# Mutating a helical minibinder against primosomal replication protein N

The target is primosomal replication protein N from Betaproteobacteria.

Target sequence: MNRVELTGDLTERLALRYTPAGVPVTECRIRHESEQVEAGMPRRVECEIPAIGLGDAAKWLQAATTGSAVRVTGFLAAKSRNSKQLVLHIEQLEFLEGN

Starting binder sequence: GRAIRRAQLRVKDAYVRHFRREIRAARTRAELEAVREEYDFYATIFSYDLARAAYQVDPRKDSRALIREIEREGLRMIERMLREKFRELSQ

Modelled complex:
């Protein structure tokens, strides 16, 4: 099992790219803030996570306004071959209504 | 089947052709490092492209062994070109 669900703000969206086979790719970052309960105590969590979308997800990300609140689901993978850095592969993207 | 293999070979050929062009165009070690970084990134997506091609032909067939075979060959070809070019630019 490798499934992640995350909410945050969409930031640092890179220009649309394509794989050599023509699949669209969008790289971005998601800024996350929350309060969690860890070992019985509240803890504030702040982080920024690199993410990518392939195919339709790439197009959804390109249509998004930077700063948009989103809920994403997907899976973690290596950012590049032989890298220990991770990236979130977005499978589902929902724009959250904000004020 | 044969249709799946043909579709997947077209994906491999596209990857090999793309990186051959990029590798040949690199004039400095810095430019070649940028190509290697791009390759390392897209190499993580290559099996997805192969799986997608197989799915578009016949979504009910298990093509995992064929994907691994074709992926290995494509990566080997590109990595050889990268190694040879790095050696060339080191002299």
């Amino acid at each position: 099992m490798n499934r992640v669900e995350l909410t945050g703000d969409l930031t640092e969206r890179l220009a649309l790219r394509y794989t050599p086979a023509g699949v669209p790719v969008t790289e971005c970052r998601i800024r996350h803030e929350s309060e969690q309960v860890e070992a019985g105590m509240p803890r504030r969590v702040e982080c920024e996570i690199p993410a990518i979308g392939l195919g339709d997800a790439a197009k959804w990300l390109q249509a998004a306004t930077t700063g948009s609140a989103v809920r994403v689901t997907g899976f973690l993978a290596a950012k590049s071959r032989n890298s220990k850095q991770l990236v979130l592969h977005i499978e589902q993207l929902e724009f959250l209504e904000g004020n | 089947g044969r249709a799946i293999r043909r579709a997947q070979l077209r994906v491999k050929d596209a990857y090999v052709r793309h990186f051959r062009r990029e590798i040949r165009a690199a004039r400095t070690r810095a430019e070649l490092e940028a190509v290697r970084e791009e390759y390392d990134f897209y190499a993580t997506i290559f099996s997805y492209d192969l799986a997608r091609a197989a799915y578009q032909v016949d979504p009910r067939k298990d093509s995992r062994a064929l994907i691994r075979e074709i992926e290995r060959e494509g990566l080997r070809m590109i990595e050889r070109m990268l190694r040879e070019k790095f050696r060339e630019l080191s002299q």

All structures and binding effects described here are computed predictions, not laboratory measurements.

## The target's Pro20 and Arg81 loops

The starting binder serves as the baseline for Tyr15Trp, which enlarges a helix 1 ring resting on target Pro20. In this variant, the interaction is predicted to weaken. Tryptophan reaches target Thr19 as well as Pro20, but binder Tyr42 loses its own contact with Pro20, suggesting that the larger ring crowds its neighbor. Tyr15 stays.

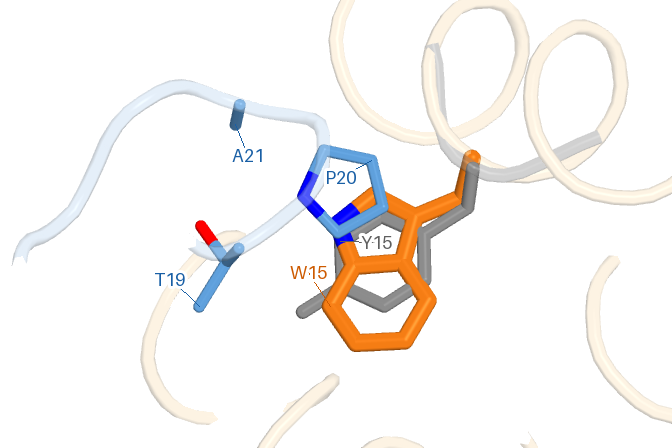
Tyr15Trp beside target Thr19, Pro20 and Ala21, with the old side chain gray, the new one orange and target residues blue. The close-ups each come from a single predicted structure, whose polar contacts are dashed; the text follows the consensus of the predictions, so the two can differ.

Glu79Asp shortens a helix 3 side chain that forms a salt bridge with target Arg81. The variant's predicted engagement with the target intensifies. Aspartate keeps the bridge, and its shorter, less flexible chain may hold the charge in place at less cost. This variant becomes the baseline.

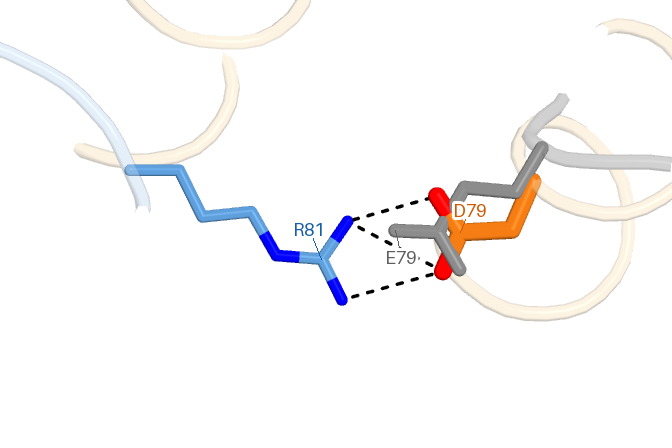
Glu79Asp beside target Arg81.

Asp79Tyr replaces that same partner of target Arg81 with an uncharged ring. If we introduce it, we can expect much looser binding. Tyrosine makes no lasting target contact, and Arg81 also loses its hydrogen bond to binder Tyr39 and its packing against binder Asp40. The carboxylate probably positions the arginine for these other partners, and Asp79 is retained.

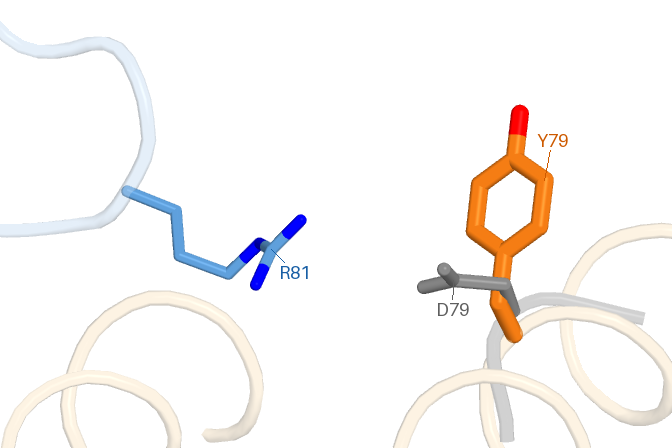
Asp79Tyr with target Arg81.

Ala14Gly and Leu75Ala trim a helix 1 residue that grazes target Pro20 and a helix 3 residue that leans on target Arg81. By prediction, the pair is a loss for binding. Gly14 still grazes the proline, but Ala75 loses the arginine, as does the hydrogen bond from binder Tyr39. Glycine may also loosen helix 1, though the mutations' effects cannot be separated. Neither is kept.

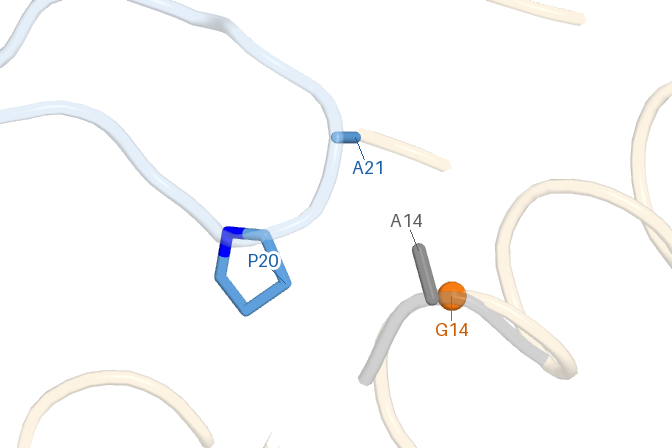
Ala14Gly near target Pro20 and Ala21.

Phe46Leu in helix 2 and Glu69Arg in helix 3 alter residues with no consistent hold on the target. With these mutations, the modelled interaction is essentially undisturbed. The new side chains also stay clear of the target, which probably explains the tolerance, although binder Asp49 loses contact with target Ala21. The baseline is unchanged.

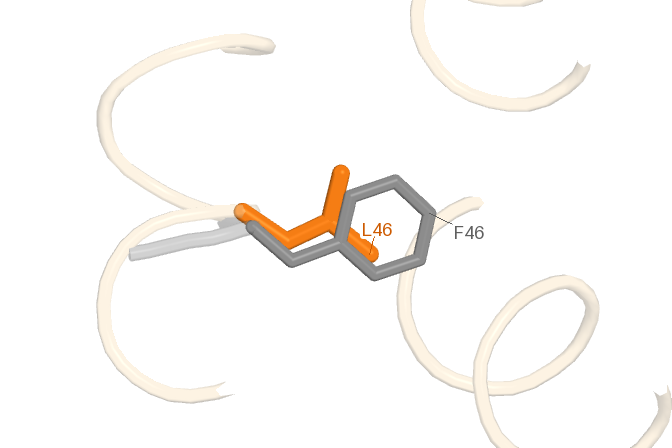
Phe46Leu, with no target residue close enough to draw.

## Binder helix 2 at the target's strands

Phe41Thr removes a helix 2 ring lying across target Val25, Glu27 and Ile52. Against the baseline, the computed outcome is negative for binding. Threonine only brushes target Lys79 and Ser80, and appears too small to cover the largely nonpolar patch on the strands. Phe41 stays.

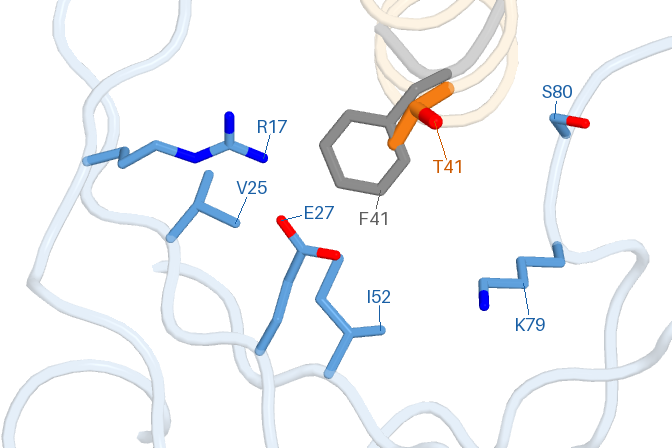
Phe41Thr among target Val25, Glu27, Ile52, Lys79 and Ser80.

Phe41Tyr adds a hydroxyl to the same ring, while Val11Met lengthens a helix 1 residue touching target Ala21. In this variant, the predicted interaction is weakened. Tyr41 hydrogen-bonds to target Glu27 and makes a backbone hydrogen bond with Ser80, but leaves Val25 and Ile52, and Met11 scarcely reaches Ala21. The polar bonds may not repay the lost hydrophobic contact, though either mutation could be responsible. Both are dropped.

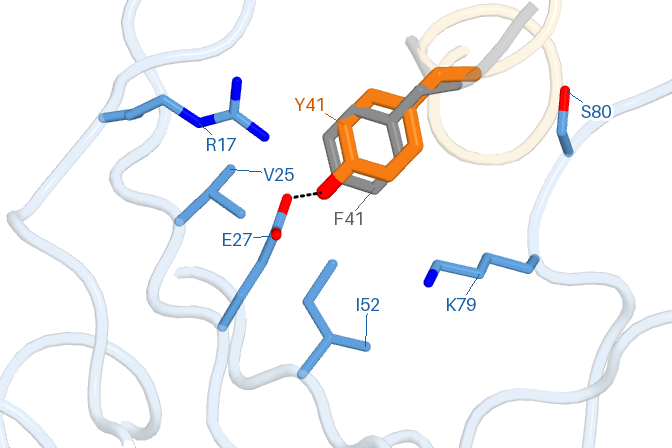
Phe41Tyr among target Val25, Glu27, Ile52 and Ser80.

Asp40Pro and Leu75Gly change two residues that touch target Arg81, with Asp40 also bonding to it backbone to backbone. The variant's predicted engagement fades sharply. No reliable bound arrangement emerges, so new contacts cannot be assigned. Proline and glycine both tend to destabilize helices and may disrupt this site. The baseline stands.

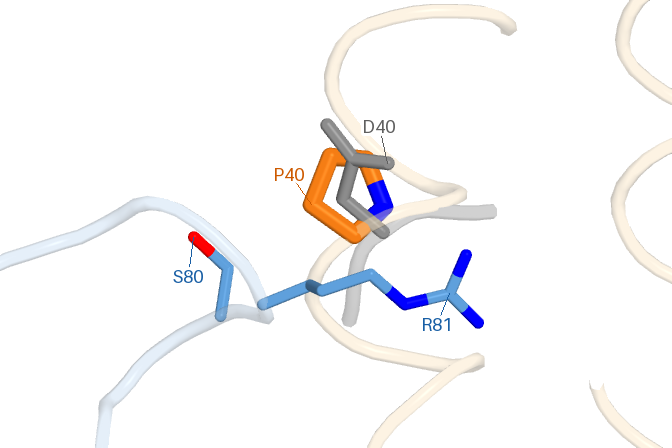
Asp40Pro with target Ser80 and Arg81.

Tyr42Ala removes a ring that covers target Tyr18, Thr19 and Pro20 and hydrogen-bonds to the Tyr18 backbone. If we introduce it, the prediction is looser binding. Alanine maintains none of these contacts, presumably because a methyl group cannot span the gap. It is not kept.

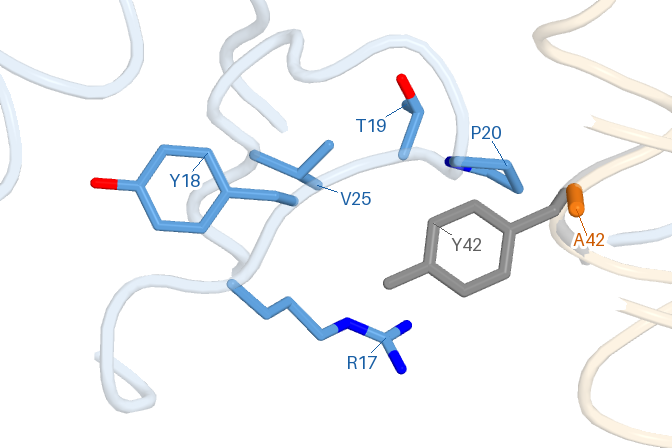
Tyr42Ala facing target Arg17, Tyr18, Thr19 and Pro20.

## Around target Thr19 and Val23

Asp49Ile and Arg52Tyr lie farther along helix 2. Asp49 hydrogen-bonds to target Thr19 and touches Ala21 and Val23, while Arg52 rests on Val23. As modelled, the pair is a large loss for binding. Ile49 retains only Val23, Tyr52 hardly meets it, and binder Phe41, Tyr42 and Tyr48 all lose contacts. Without the Thr19 bond the helix may sit less well, although Arg52Tyr could contribute. Both are discarded.

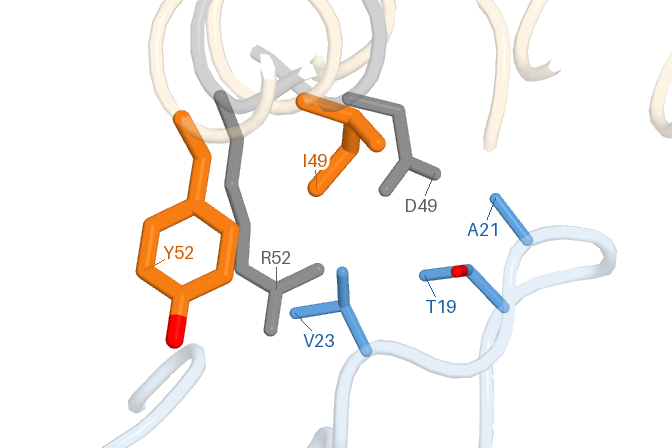
Asp49Ile and Arg52Tyr beside target Thr19, Ala21 and Val23.

Asp49Glu lengthens the acid bonded to target Thr19, and Tyr15Thr removes a ring from target Pro20. Under these mutations, the predicted interaction is about the same. Glu49 preserves the hydrogen bond, while Thr15 only skims the loop. Binder Phe41 sheds some contacts and Tyr42 loses its hydrogen bond, but Asp40 gains a salt bridge to target Arg81, perhaps in compensation. Either acid seems workable at position 49, but the baseline stays.

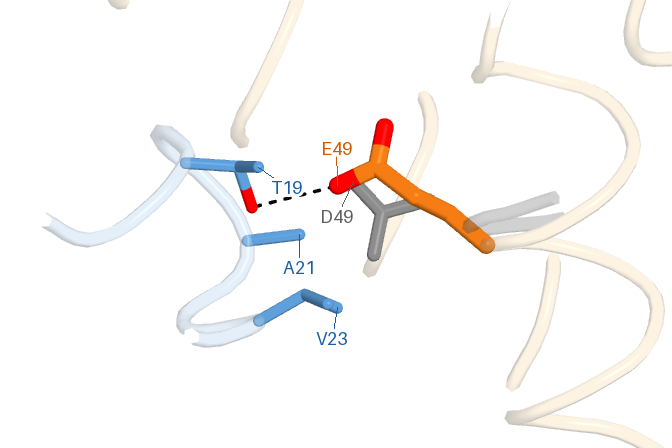
Asp49Glu beside target Thr19, Ala21 and Val23.

His18Tyr changes a helix 1 residue lying against target Pro20, and Asp49Tyr puts a ring in place of the acid that bonds to target Thr19. If we introduce both, we can expect far looser binding. The binder can no longer be placed on the target with confidence. Tyrosine may be too bulky for position 49, but no contacts are available to confirm this or to clear His18Tyr. Neither is kept.

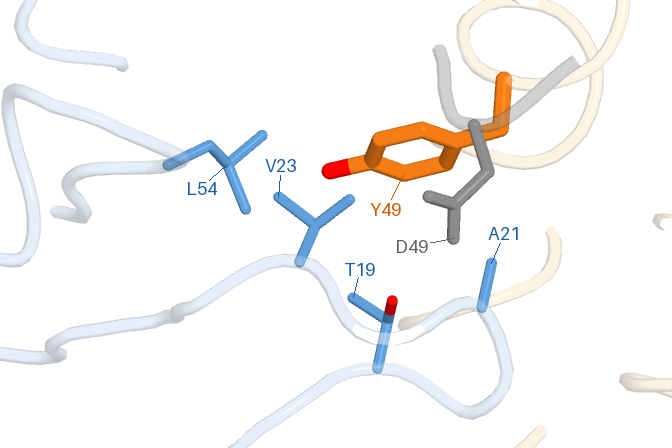
Asp49Tyr with target Thr19, Ala21, Val23 and Leu54.

Ile45Leu reshapes a helix 2 side chain touching target Val25 and Leu54, while Asp49Met makes the partner of target Thr19 nonpolar. In this variant, the computed interaction is greatly weakened. Leu45 holds only Leu54, and Met49 lies against Thr19, Ala21 and Val23 without the hydrogen bond. This again suggests a need for an acid at position 49, though no variant tests that alone. The baseline stands.

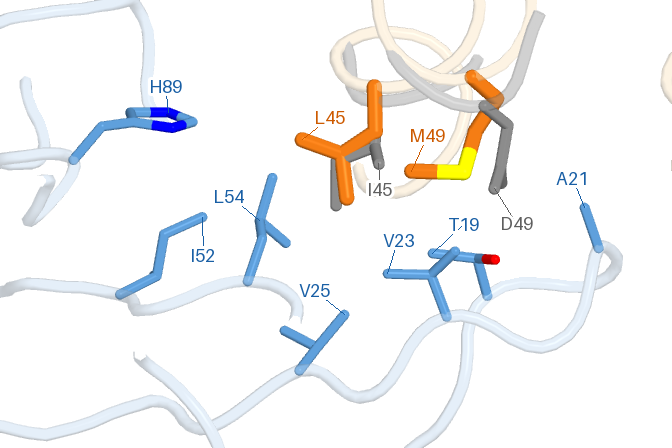
Asp49Met and Ile45Leu facing target Thr19, Ala21, Val23, Val25 and Leu54.

## Target Arg81 and the neighboring strands

Leu75Glu puts an acid where the binder's leucine leans on target Arg81. The variant's predicted engagement remains steady. Despite its complementary charge, glutamate makes only glancing contact with the arginine. Binder Tyr39 now rests against Arg81 and binder Asp40 forms a salt bridge with it, possibly offsetting the lost leucine contact. Leu75 is retained.

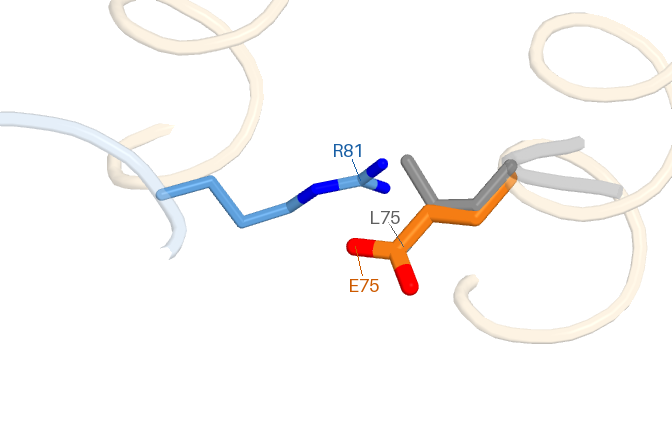
Leu75Glu beside target Arg81.

Asp40Gly removes a side chain touching target Arg81, and Ile45Trp enlarges the one on target Val25 and Leu54. If we introduce the pair, modelled binding loosens. Gly40 keeps the backbone bond to Arg81, and Trp45 spreads over target Thr19, Ile52, Leu54 and His89 but leaves Val25. Glycine may destabilize the helix, or tryptophan may be oversized; the contacts do not settle which. Both are dropped.

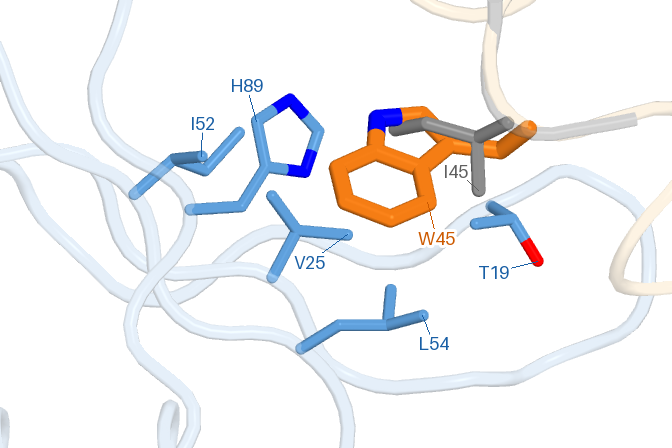
Ile45Trp among target Thr19, Val25, Ile52, Leu54 and His89.

Tyr15Trp returns together with Tyr42Gln. Both tyrosines touch target Pro20, and Tyr42 also engages target Tyr18 and Thr19. By prediction, the combination is a loss for binding. Trp15 stays on the proline, but Gln42 only brushes this stretch, and a new salt bridge from binder Glu38 to target Arg17 apparently cannot compensate. Since Tyr15Trp is unfavorable alone, glutamine's share is uncertain. Neither is kept.

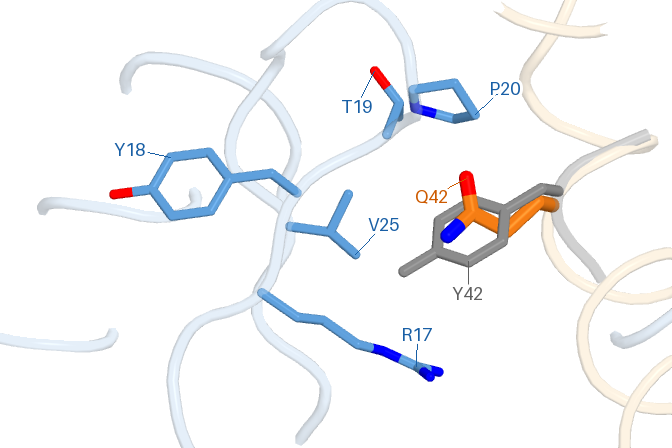
Tyr42Gln facing target Arg17, Tyr18, Thr19 and Pro20.

Tyr42Phe removes the hydroxyl bonded to the backbone of target Tyr18, and Ile45Phe puts a ring where isoleucine meets target Val25 and Leu54. Owing to these mutations, the predicted interaction is reinforced. Phe42 gives up the hydrogen bond but covers target Arg17 through Pro20. Phe45 keeps Val25 and Leu54 and adds target Thr19, Ile52 and His89. Broader nonpolar burial is the likely reason, though neither mutation can be credited alone. This variant becomes the baseline.

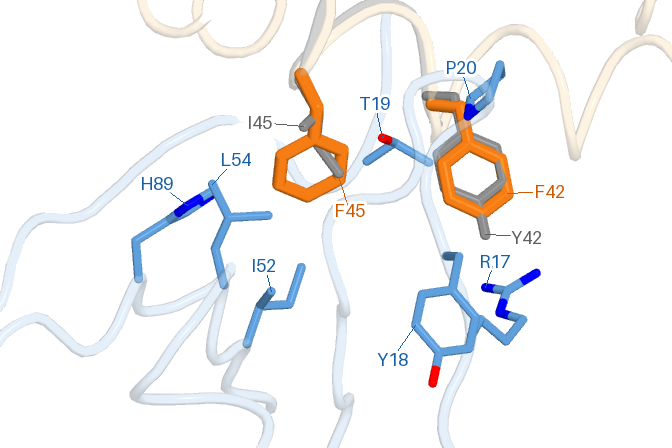
Tyr42Phe and Ile45Phe with target Arg17 through Pro20, Ile52, Leu54 and His89.

Ala14Glu and Ala43Tyr enlarge alanines that lightly touch target Pro20 and Arg81, respectively. Against the baseline, the computed outcome is strongly negative for binding. Glu14 merely grazes target Pro20 and Ala21, while Tyr43 settles against Arg81. These contacts do not explain so large a loss, though crowding is possible. Both alanines stay.

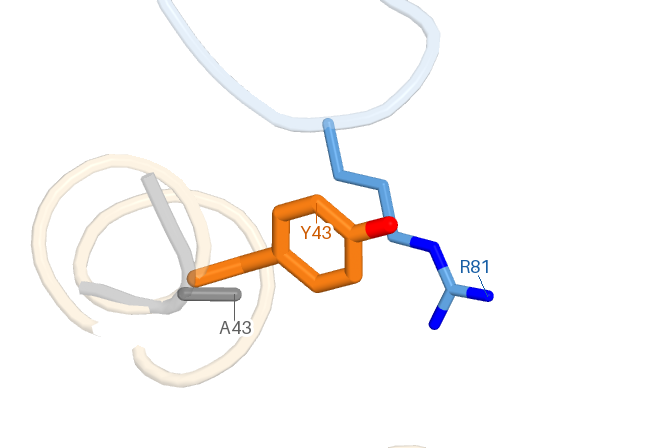
Ala43Tyr beside target Arg81.

## The whole interface

The best design carries Tyr42Phe, Ile45Phe and Glu79Asp. It is predicted to bind far better than the starting binder, with a confidently modelled interface.

Final binder sequence: GRAIRRAQLRVKDAYVRHFRREIRAARTRAELEAVREEYDFFATFFSYDLARAAYQVDPRKDSRALIREIEREGLRMIDRMLREKFRELSQ

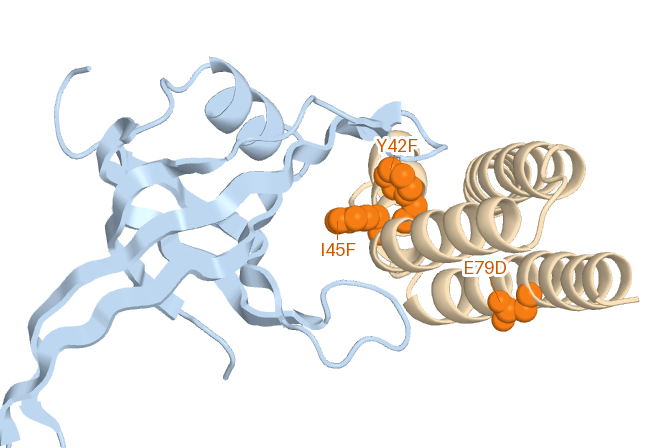
The final complex, with the target pale blue, the binder pale orange and the mutated side chains as orange spheres.

The predictions favor a binder that lays aromatic rings from helix 2 across the target's strands: Phe41 on Arg17, Val25, Glu27 and Ile52, Phe42 along Arg17 through Pro20, and Phe45 over Thr19, Val25, Ile52, Leu54 and His89. At the edges, binder Tyr15 and His18 meet target Pro20, while binder Tyr48 and Arg52 cover target Val23.

They also favor two acidic anchors. Binder position 49 suits aspartate or glutamate, hydrogen-bonded to target Thr19. Position 79 does best with aspartate, which holds target Arg81 alongside binder Tyr39 and the Asp40 backbone.

They disfavor removing the rings at binder positions 41 and 42, or placing tryptophan at 15 or tyrosine at 79. On the less certain evidence of paired mutations, they also argue against losing the acid at 49, putting glycine or proline in the helices, and enlarging the alanines at 14 and 43 together.